Shaping a minibinder against an OmpH family protein

The surface this binder covers is mostly helical. One target helix presents a phenylalanine among polar side chains, while a neighbouring stretch offers a run of hydrophobic residues and a lysine. The target is an OmpH family outer membrane protein from a Saprospiraceae bacterium, and the binder has 93 residues. Every structure here, and the effect of every change, is computed rather than measured.

Target sequence: MKHLFMVFFLFFIGFTMNGQKNITFINQQVENLEIQLVKKGEHLKLTTLQLEELSKIFNEKFERVQTVLAKYSVKSEVSKEMTKIEDEFTPKVESILTFNQRLALHNERKKPVKSSLE

Starting binder: SDEEVEDLSPKEAANLAIKALPKGGSGDFSKRQFKVLKRVVKLYKKNPDLIKSYFQKAIEKMDDEDANRVSNFVIWMVGAPDLLIKYLKIMSQ

Computed backbone of the complex, before any changes:
């Protein structure tokens, strides 16, 4: 289980040698998603087709973030625009995933840490 | 202190950066938190493998929610450090 994060960081080290920032960012986002899935089961690993489609989606997201940060400099406006980006791109990413992959990611995000305080 | 931020070792900077990352949607991201995160990005540029190794070691000890949050910061630091700094500066206002 913790070994899956070790594999993730090894890929990060390899990609720092690339001179193209968009390619590096895209690969890291896809690899992070794959590590999260494989933590829940090796059978949930992304396919080659999913990797290719997710790369296109993350490239578009990256370009939208660049545009927001080039156009806006006020905290509230940047926060609003970044929320719009997340709301638009989360369904696009999830539409590429299988039902079981989405279920695995959903369960990870529902960690019950806050309920233990009450 | 501010002076400790400028003199931080790579290990100390990574540990303080993890503490400086907001844990929720809290609106209380400060200029001091920004300075710590900016410092670790500068150290990453000088010594990428060393900084990554400290983040990797820290992430191994985290639950999934914290590990994902810190991993997302690392993704931006490695792939788009200038955009990350610009975003963090705006959010620290």
């Amino acid at each position: 289980m913790k070994h899956l994060f070790m594999v993730f960081f090894l890929f990060f080290i390899g990609f720092t040698m690339n001179g193209q920032k968009n390619i590096t960012f895209i690969n890291q986002q896809v690899e992070n998603l794959e590590i999260q899935l494989v933590k829940k089961g090796e059978h949930l690993k992304l396919t080659t087709l999913q990797l290719e489609e997710l790369s296109k989606i993350f490239n578009e997201k990256f370009e939208r973030v660049q545009t927001v940060l080039a156009k806006y400099s006020v905290k509230s406006e940047v926060s609003k625009e970044m929320t719009k980006i997340e709301d638009e791109f989360t369904p696009k990413v999830e539409s590429i995933l299988t039902f079981n992959q989405r279920l695995a990611l959903h369960n990870e995000r529902k960690k019950p840490v806050k309920s233990s305080l009450e | 202190s501010d002076e400790e931020v400028e003199d931080l070792s790579p290990k100390e900077a990574a540990n303080l950066a993890i503490k400086a990352l907001p844990k929720g949607g809290s609106g209380d991201f400060s200029k001091r938190q920004f300075k710590v995160l900016k410092r670790v990005v500068k150290l990453y540029k000088k010594n990428p493998d060393l900084i990554k190794s400290y983040f990797q070691k820290a992430i191994e000890k985290m639950d999934d929610e914290d590990a994902n949050r810190v991993s997302n910061f690392v993704i931006w630091m490695v792939g788009a450090p200038d955009l990350l700094i610009k975003y963090l500066k705006i959010m620290s206002q």

The binder mainly uses its fifth and sixth helices. From the fifth, Ile75 and Trp76 meet the target's Phe25. From the sixth, Leu83, Lys86 and Tyr87 gather around the target's Leu69. This design is our first running best, and each new design is built on the running best and compared with it.

We begin with Ile90Leu, in the sixth helix, where isoleucine rests against the target's Ser73, Lys75 and Val78. The change is predicted to be deleterious. Leucine keeps only Ser73, so moving the branch one carbon outward probably spoils the fit.

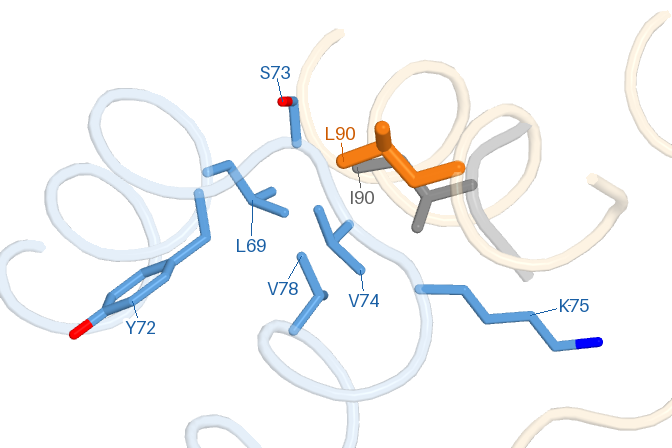
Ile90Leu beside the target's Ser73, Lys75 and Val78, with the old side chain gray, the new one orange and target residues blue. Each close-up shows one of several predicted models, with close polar atoms joined by dashes; the text counts only contacts that most of the models share.

Next comes Tyr44His + Asp63Asn + Ala67Val, in the third helix, a loop and the fifth helix. None of the old residues has a lasting target contact. The combination is predicted to be neutral. The binder shifts and Val67 grazes the target's Lys39, apparently to little effect. The running best stays.

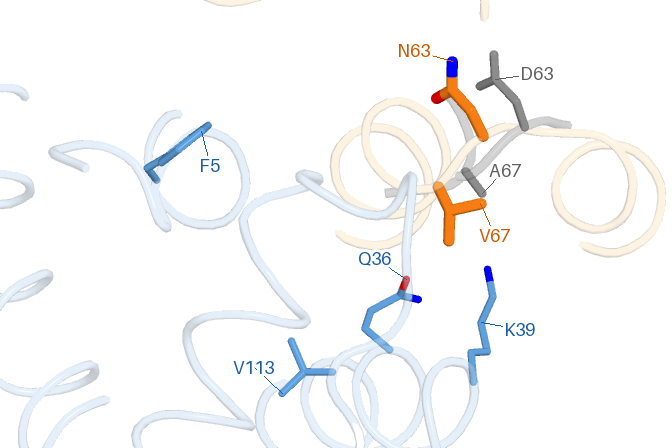
Ala67Val and Asp63Asn, with the target's Gln36 and Lys39.

Now consider Lys19Leu + Ser71Arg + Gly79Ala. Lys19, in the second helix, is off the interface. In the fifth, Ser71 brushes the target's Asn32, and Gly79 lightly touches Lys21, Thr24, Phe25 and Gln28. This design ranks better and becomes the running best. The binder resettles, with Ala79 against Thr24 and Phe25, Arg71 near the like-charged Lys39, and Leu19 still out of contact. Alanine's methyl group may fill a small gap and steady the helix, but the credit cannot be divided.

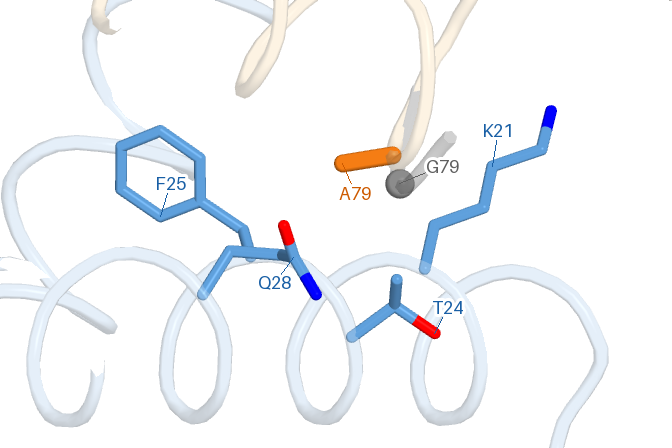
Gly79Ala with the target's Lys21, Thr24, Phe25 and Gln28.

Ala79Met lengthens that same side chain beside the target's Thr24 and Phe25. It is predicted to be severely damaging. Methionine retains Phe25, but the binder moves, and its Ile75 and Trp76 both lose that ring. The space seems too tight for a long side chain.

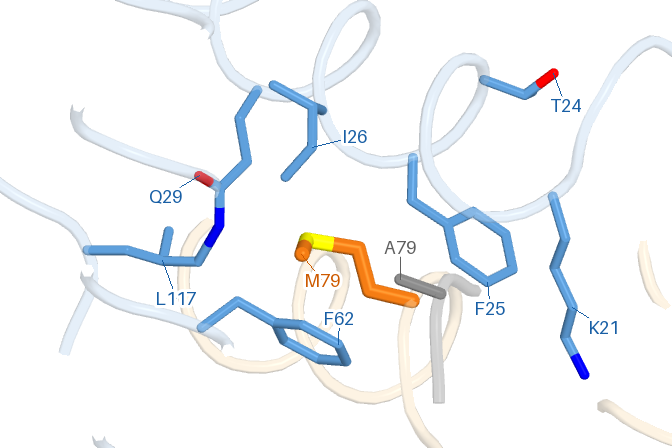
Ala79Met with the target's Thr24, Phe25 and Phe62.

In Ala80Leu + Leu83Tyr + Gln93Pro, the loop residue Ala80 starts against the target's Phe62, Leu83 against Gln66 and Leu69, and the terminal Gln93 with a backbone hydrogen bond to Lys75. The design ranks far worse. Leu80 reaches Gln66 as well, Tyr83 keeps the same partners, and Pro93 loses contact. The binder shifts, pulling Ala79 off the target's Thr24, perhaps because of the added bulk.

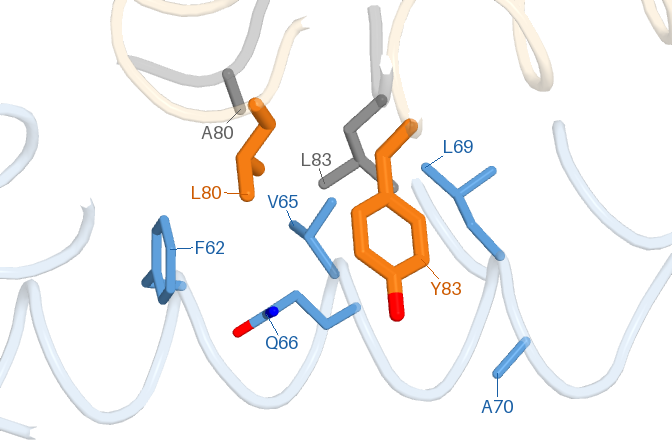
Leu83Tyr and Ala80Leu with the target's Phe62, Gln66 and Leu69.

Take Asn68Ser + Val78Ser + Leu83Arg. In the fifth helix, Asn68 skims the target's Gln36 and Val78 leans on Gln28, while Leu83 covers Gln66 and Leu69. These changes are expected to hurt badly. Ser68 hydrogen bonds to Asn32 and Gln36, but Ser78 loses contact and Arg83 only grazes Gln66 as the binder moves. The new bonds probably cannot repay the lost nonpolar packing.

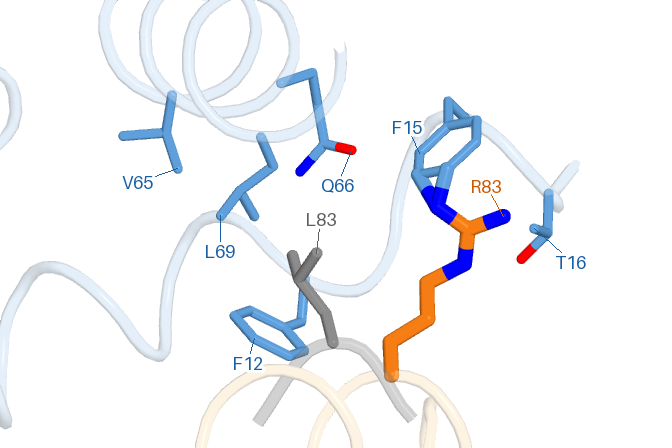
Leu83Arg with the target's Val65, Gln66 and Leu69.

Then we have Asp64Lys + Trp76Gln + Ala80Met. Asp64, in the fifth helix, lies against the target's like-charged Glu108. Trp76 contacts Phe25, Phe62 and Val65, and Ala80 touches Phe62. The predicted effect is strongly deleterious. In a shifted arrangement, Lys64 just reaches Lys39, while Gln76 and Met80 engage the target's Leu10 to Ile13 and give up Phe62. Losing the broad tryptophan ring is a plausible cause, though it is not tested alone.

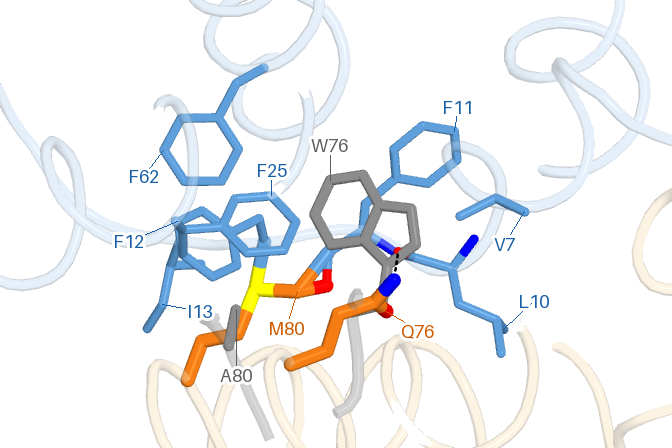
Trp76Gln and Ala80Met with the target's Leu10, Phe11, Phe12, Ile13, Phe25 and Phe62.

Arg71Leu replaces the arginine that sits near the target's positive Lys39. It ranks far worse. Leucine finds no stable partner, the binder moves, and its Ile75 loses the target's Phe25 and Asn32. A long polar side chain seems to suit this spot despite the nearby charge, although arginine's contacts at this stage do not explain why.

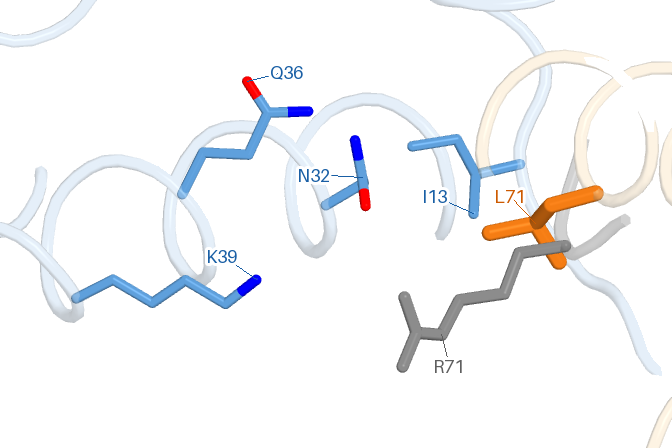
Arg71Leu with the target's Asn32, Gln36 and Lys39.

For Asn68Glu + Tyr87Phe + Ile90Val, recall that Asn68 skims the target's Gln36. Tyr87 lies on Leu69, Val78 and Met82, and Ile90 now touches Ser73 and Val78. The set is predicted to be very damaging. Glu68 brushes Asn32, Phe87 keeps tyrosine's partners, and Val90 adds Lys75. The binder shifts and its Met91 leaves the target's Val78, but the contacts hardly account for so large a drop.

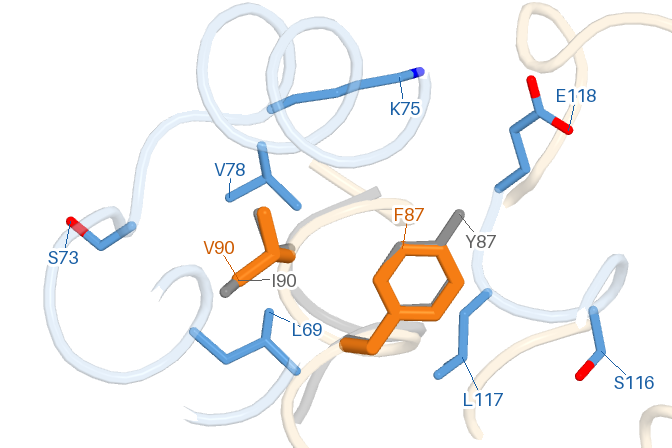
Tyr87Phe and Ile90Val with the target's Leu69, Ser73, Lys75 and Val78.

Arg71His + Leu83Ile + Tyr87Asp alters the arginine near the target's Lys39, along with two residues covering its Leu69. This design ranks far worse, and the prediction cannot place the binder reliably. Putting a charged aspartate where a ring covered hydrophobic residues is one likely problem.

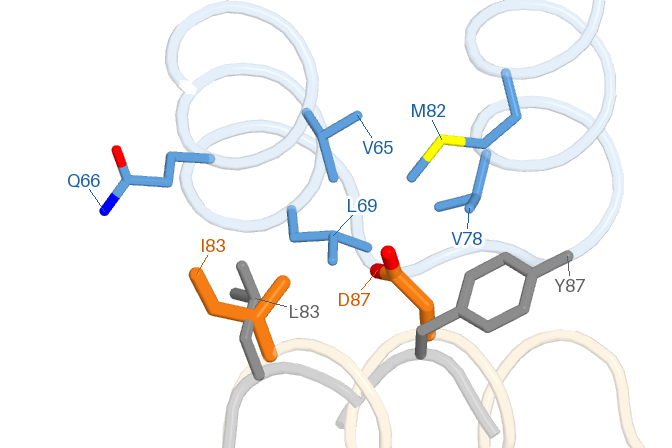
Tyr87Asp and Leu83Ile laid onto the earlier pose, with the target's Gln66, Leu69, Val78 and Met82.

Met91Ala shortens a sixth-helix side chain that lies along the target's Lys75, Val78 and Ser79. It is expected to hurt. In the adjusted pose, alanine offers only a backbone hydrogen bond to Lys75, which presumably does not replace methionine's packing.

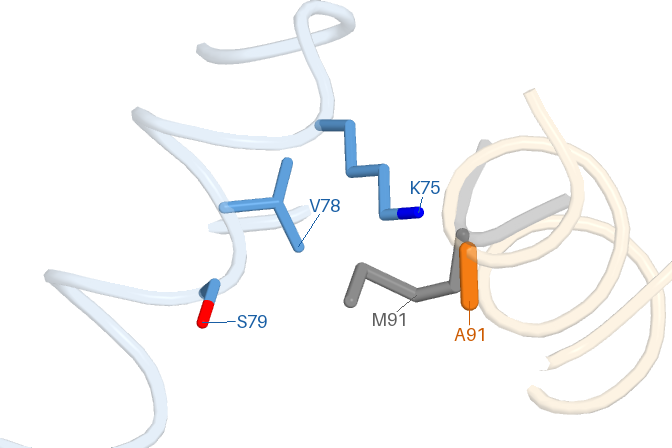
Met91Ala with the target's Lys75, Val78 and Ser79.

Asn72Gln concerns a fifth-helix residue in faint contact with the target's Gln29. The change is predicted to be beneficial, and we carry it forward. Gln72 hydrogen bonds to Gln29, and the binder's Leu83 picks up the target's Phe62. One extra methylene probably brings the amide within reach.

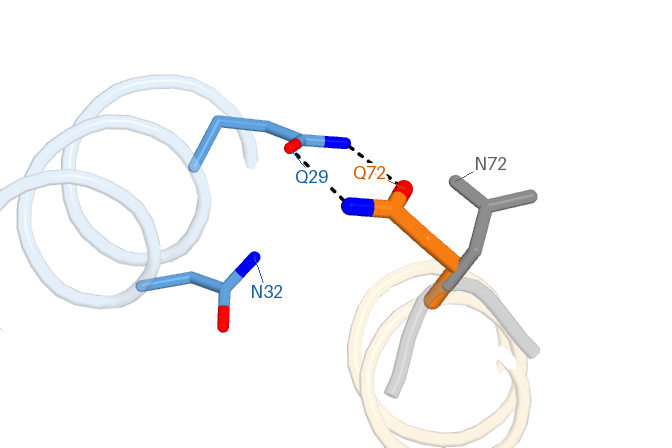
Asn72Gln with the target's Gln29 and Asn32.

With Ile75Leu, we change a residue nestled among the target's Phe25, Gln28, Gln29 and Asn32. It ranks far worse. Leucine holds only Gln28 and Asn32, and the binder's Asn68 loses a hydrogen bond to the target's Gln36. As at position 90, shape appears to matter even when size is unchanged.

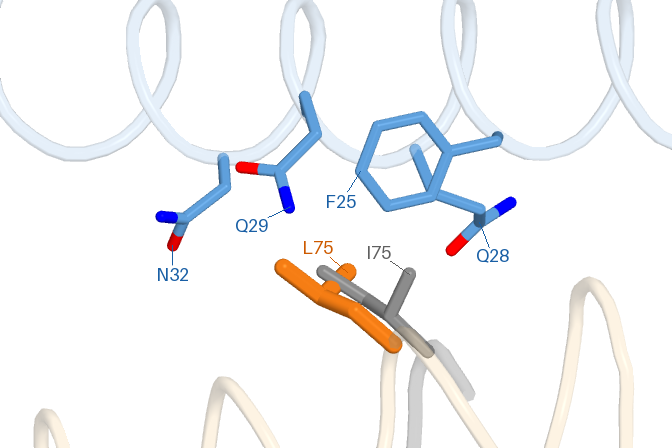
Ile75Leu with the target's Phe25, Gln28, Gln29 and Asn32.

Pro22Leu + Phe34Tyr + Met62Leu falls in the second helix, the third helix and a loop, all without persistent target contacts. Together the changes are predicted to be advantageous, and this becomes the running best. The new residues also stay off the target, while Met91 gains a backbone hydrogen bond to the target's Lys75 and loses Ser79. An effect on the binder's own fold is possible, but the contacts leave the gain unexplained.

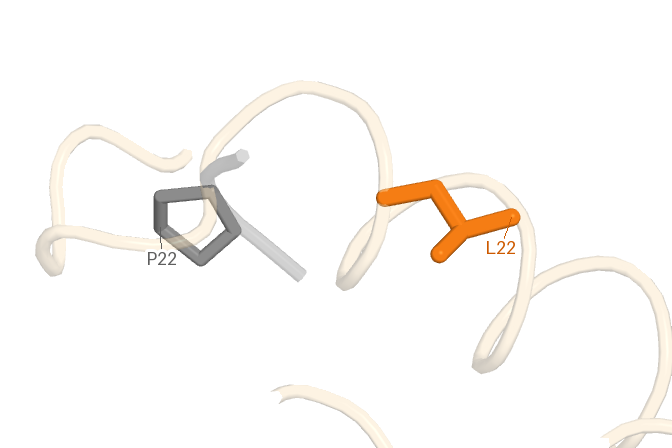
Pro22Leu, with the old binder laid onto the new pose and no target residue near enough to draw.

Gln72Asp replaces the glutamine bonded to the target's Gln29. The design ranks worse. Aspartate makes no lasting contact, and the binder's Asn68 loses a bond to Asn32, although its Asp28 gains a salt bridge to the target's Lys75. Like asparagine, aspartate is probably too short here.

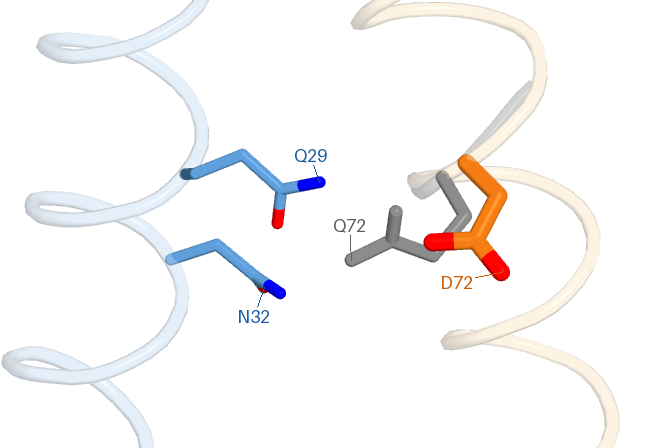
Gln72Asp with the target's Gln29 and Asn32.

Now take Asp64Tyr + Leu83Glu + Met91Tyr. Asp64 by this point forms a salt bridge with the target's Lys39, Leu83 covers Phe62, Gln66 and Leu69, and Met91 holds Lys75. The predicted damage is large, and no dependable binding arrangement emerges. Removing the salt bridge and placing a charge on hydrophobic surface could both contribute.

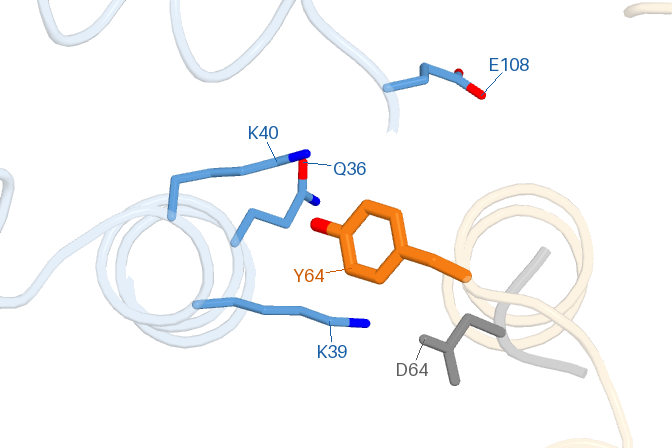
Asp64Tyr with the target's Gln36, Lys39, Lys40 and Glu108.

The best design overall therefore carries Lys19Leu + Pro22Leu + Phe34Tyr + Met62Leu + Ser71Arg + Asn72Gln + Gly79Ala. It ranks far better than the start, and its interface is predicted with confidence.

Final binder: SDEEVEDLSPKEAANLAILALLKGGSGDFSKRQYKVLKRVVKLYKKNPDLIKSYFQKAIEKLDDEDANRVRQFVIWMVAAPDLLIKYLKIMSQ

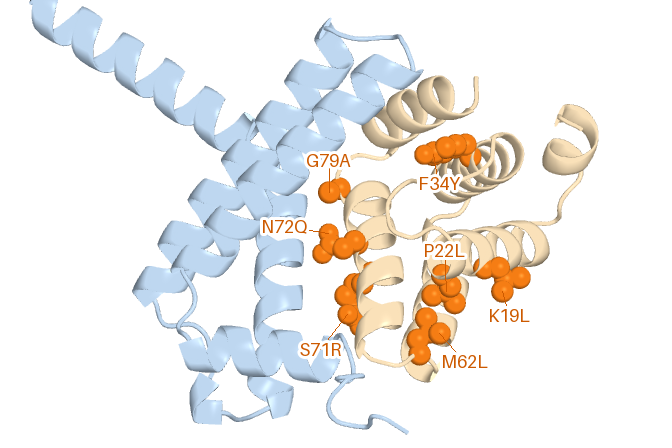
The final complex, with the target pale blue, the binder pale orange and side chains that differ from the start as orange spheres.

So what does this target want? Around its Phe25 and Phe62, the predictions favor closely fitted nonpolar side chains: isoleucine at binder position 75, a small alanine at 79, and probably Trp76 and Ala80. Across the target's Leu69, Lys75 and Val78, they favor Ile90 and Met91, along with Leu83 and Tyr87. The evidence for 76, 80, 83 and 87 comes only from combined changes.

Along the target's polar helix, they favor side chains that can reach and hydrogen bond. In the final model, the binder's Gln72 bonds to Gln29, Arg71 to Asn32, and Asn68 to Asn32 and Gln36, while Asp64 pairs with Lys39. The predictions argue against leucine at 71, 75 or 90, a long side chain at 79, short ones at 72 or 91, and, less certainly, a charge at 83 or 87.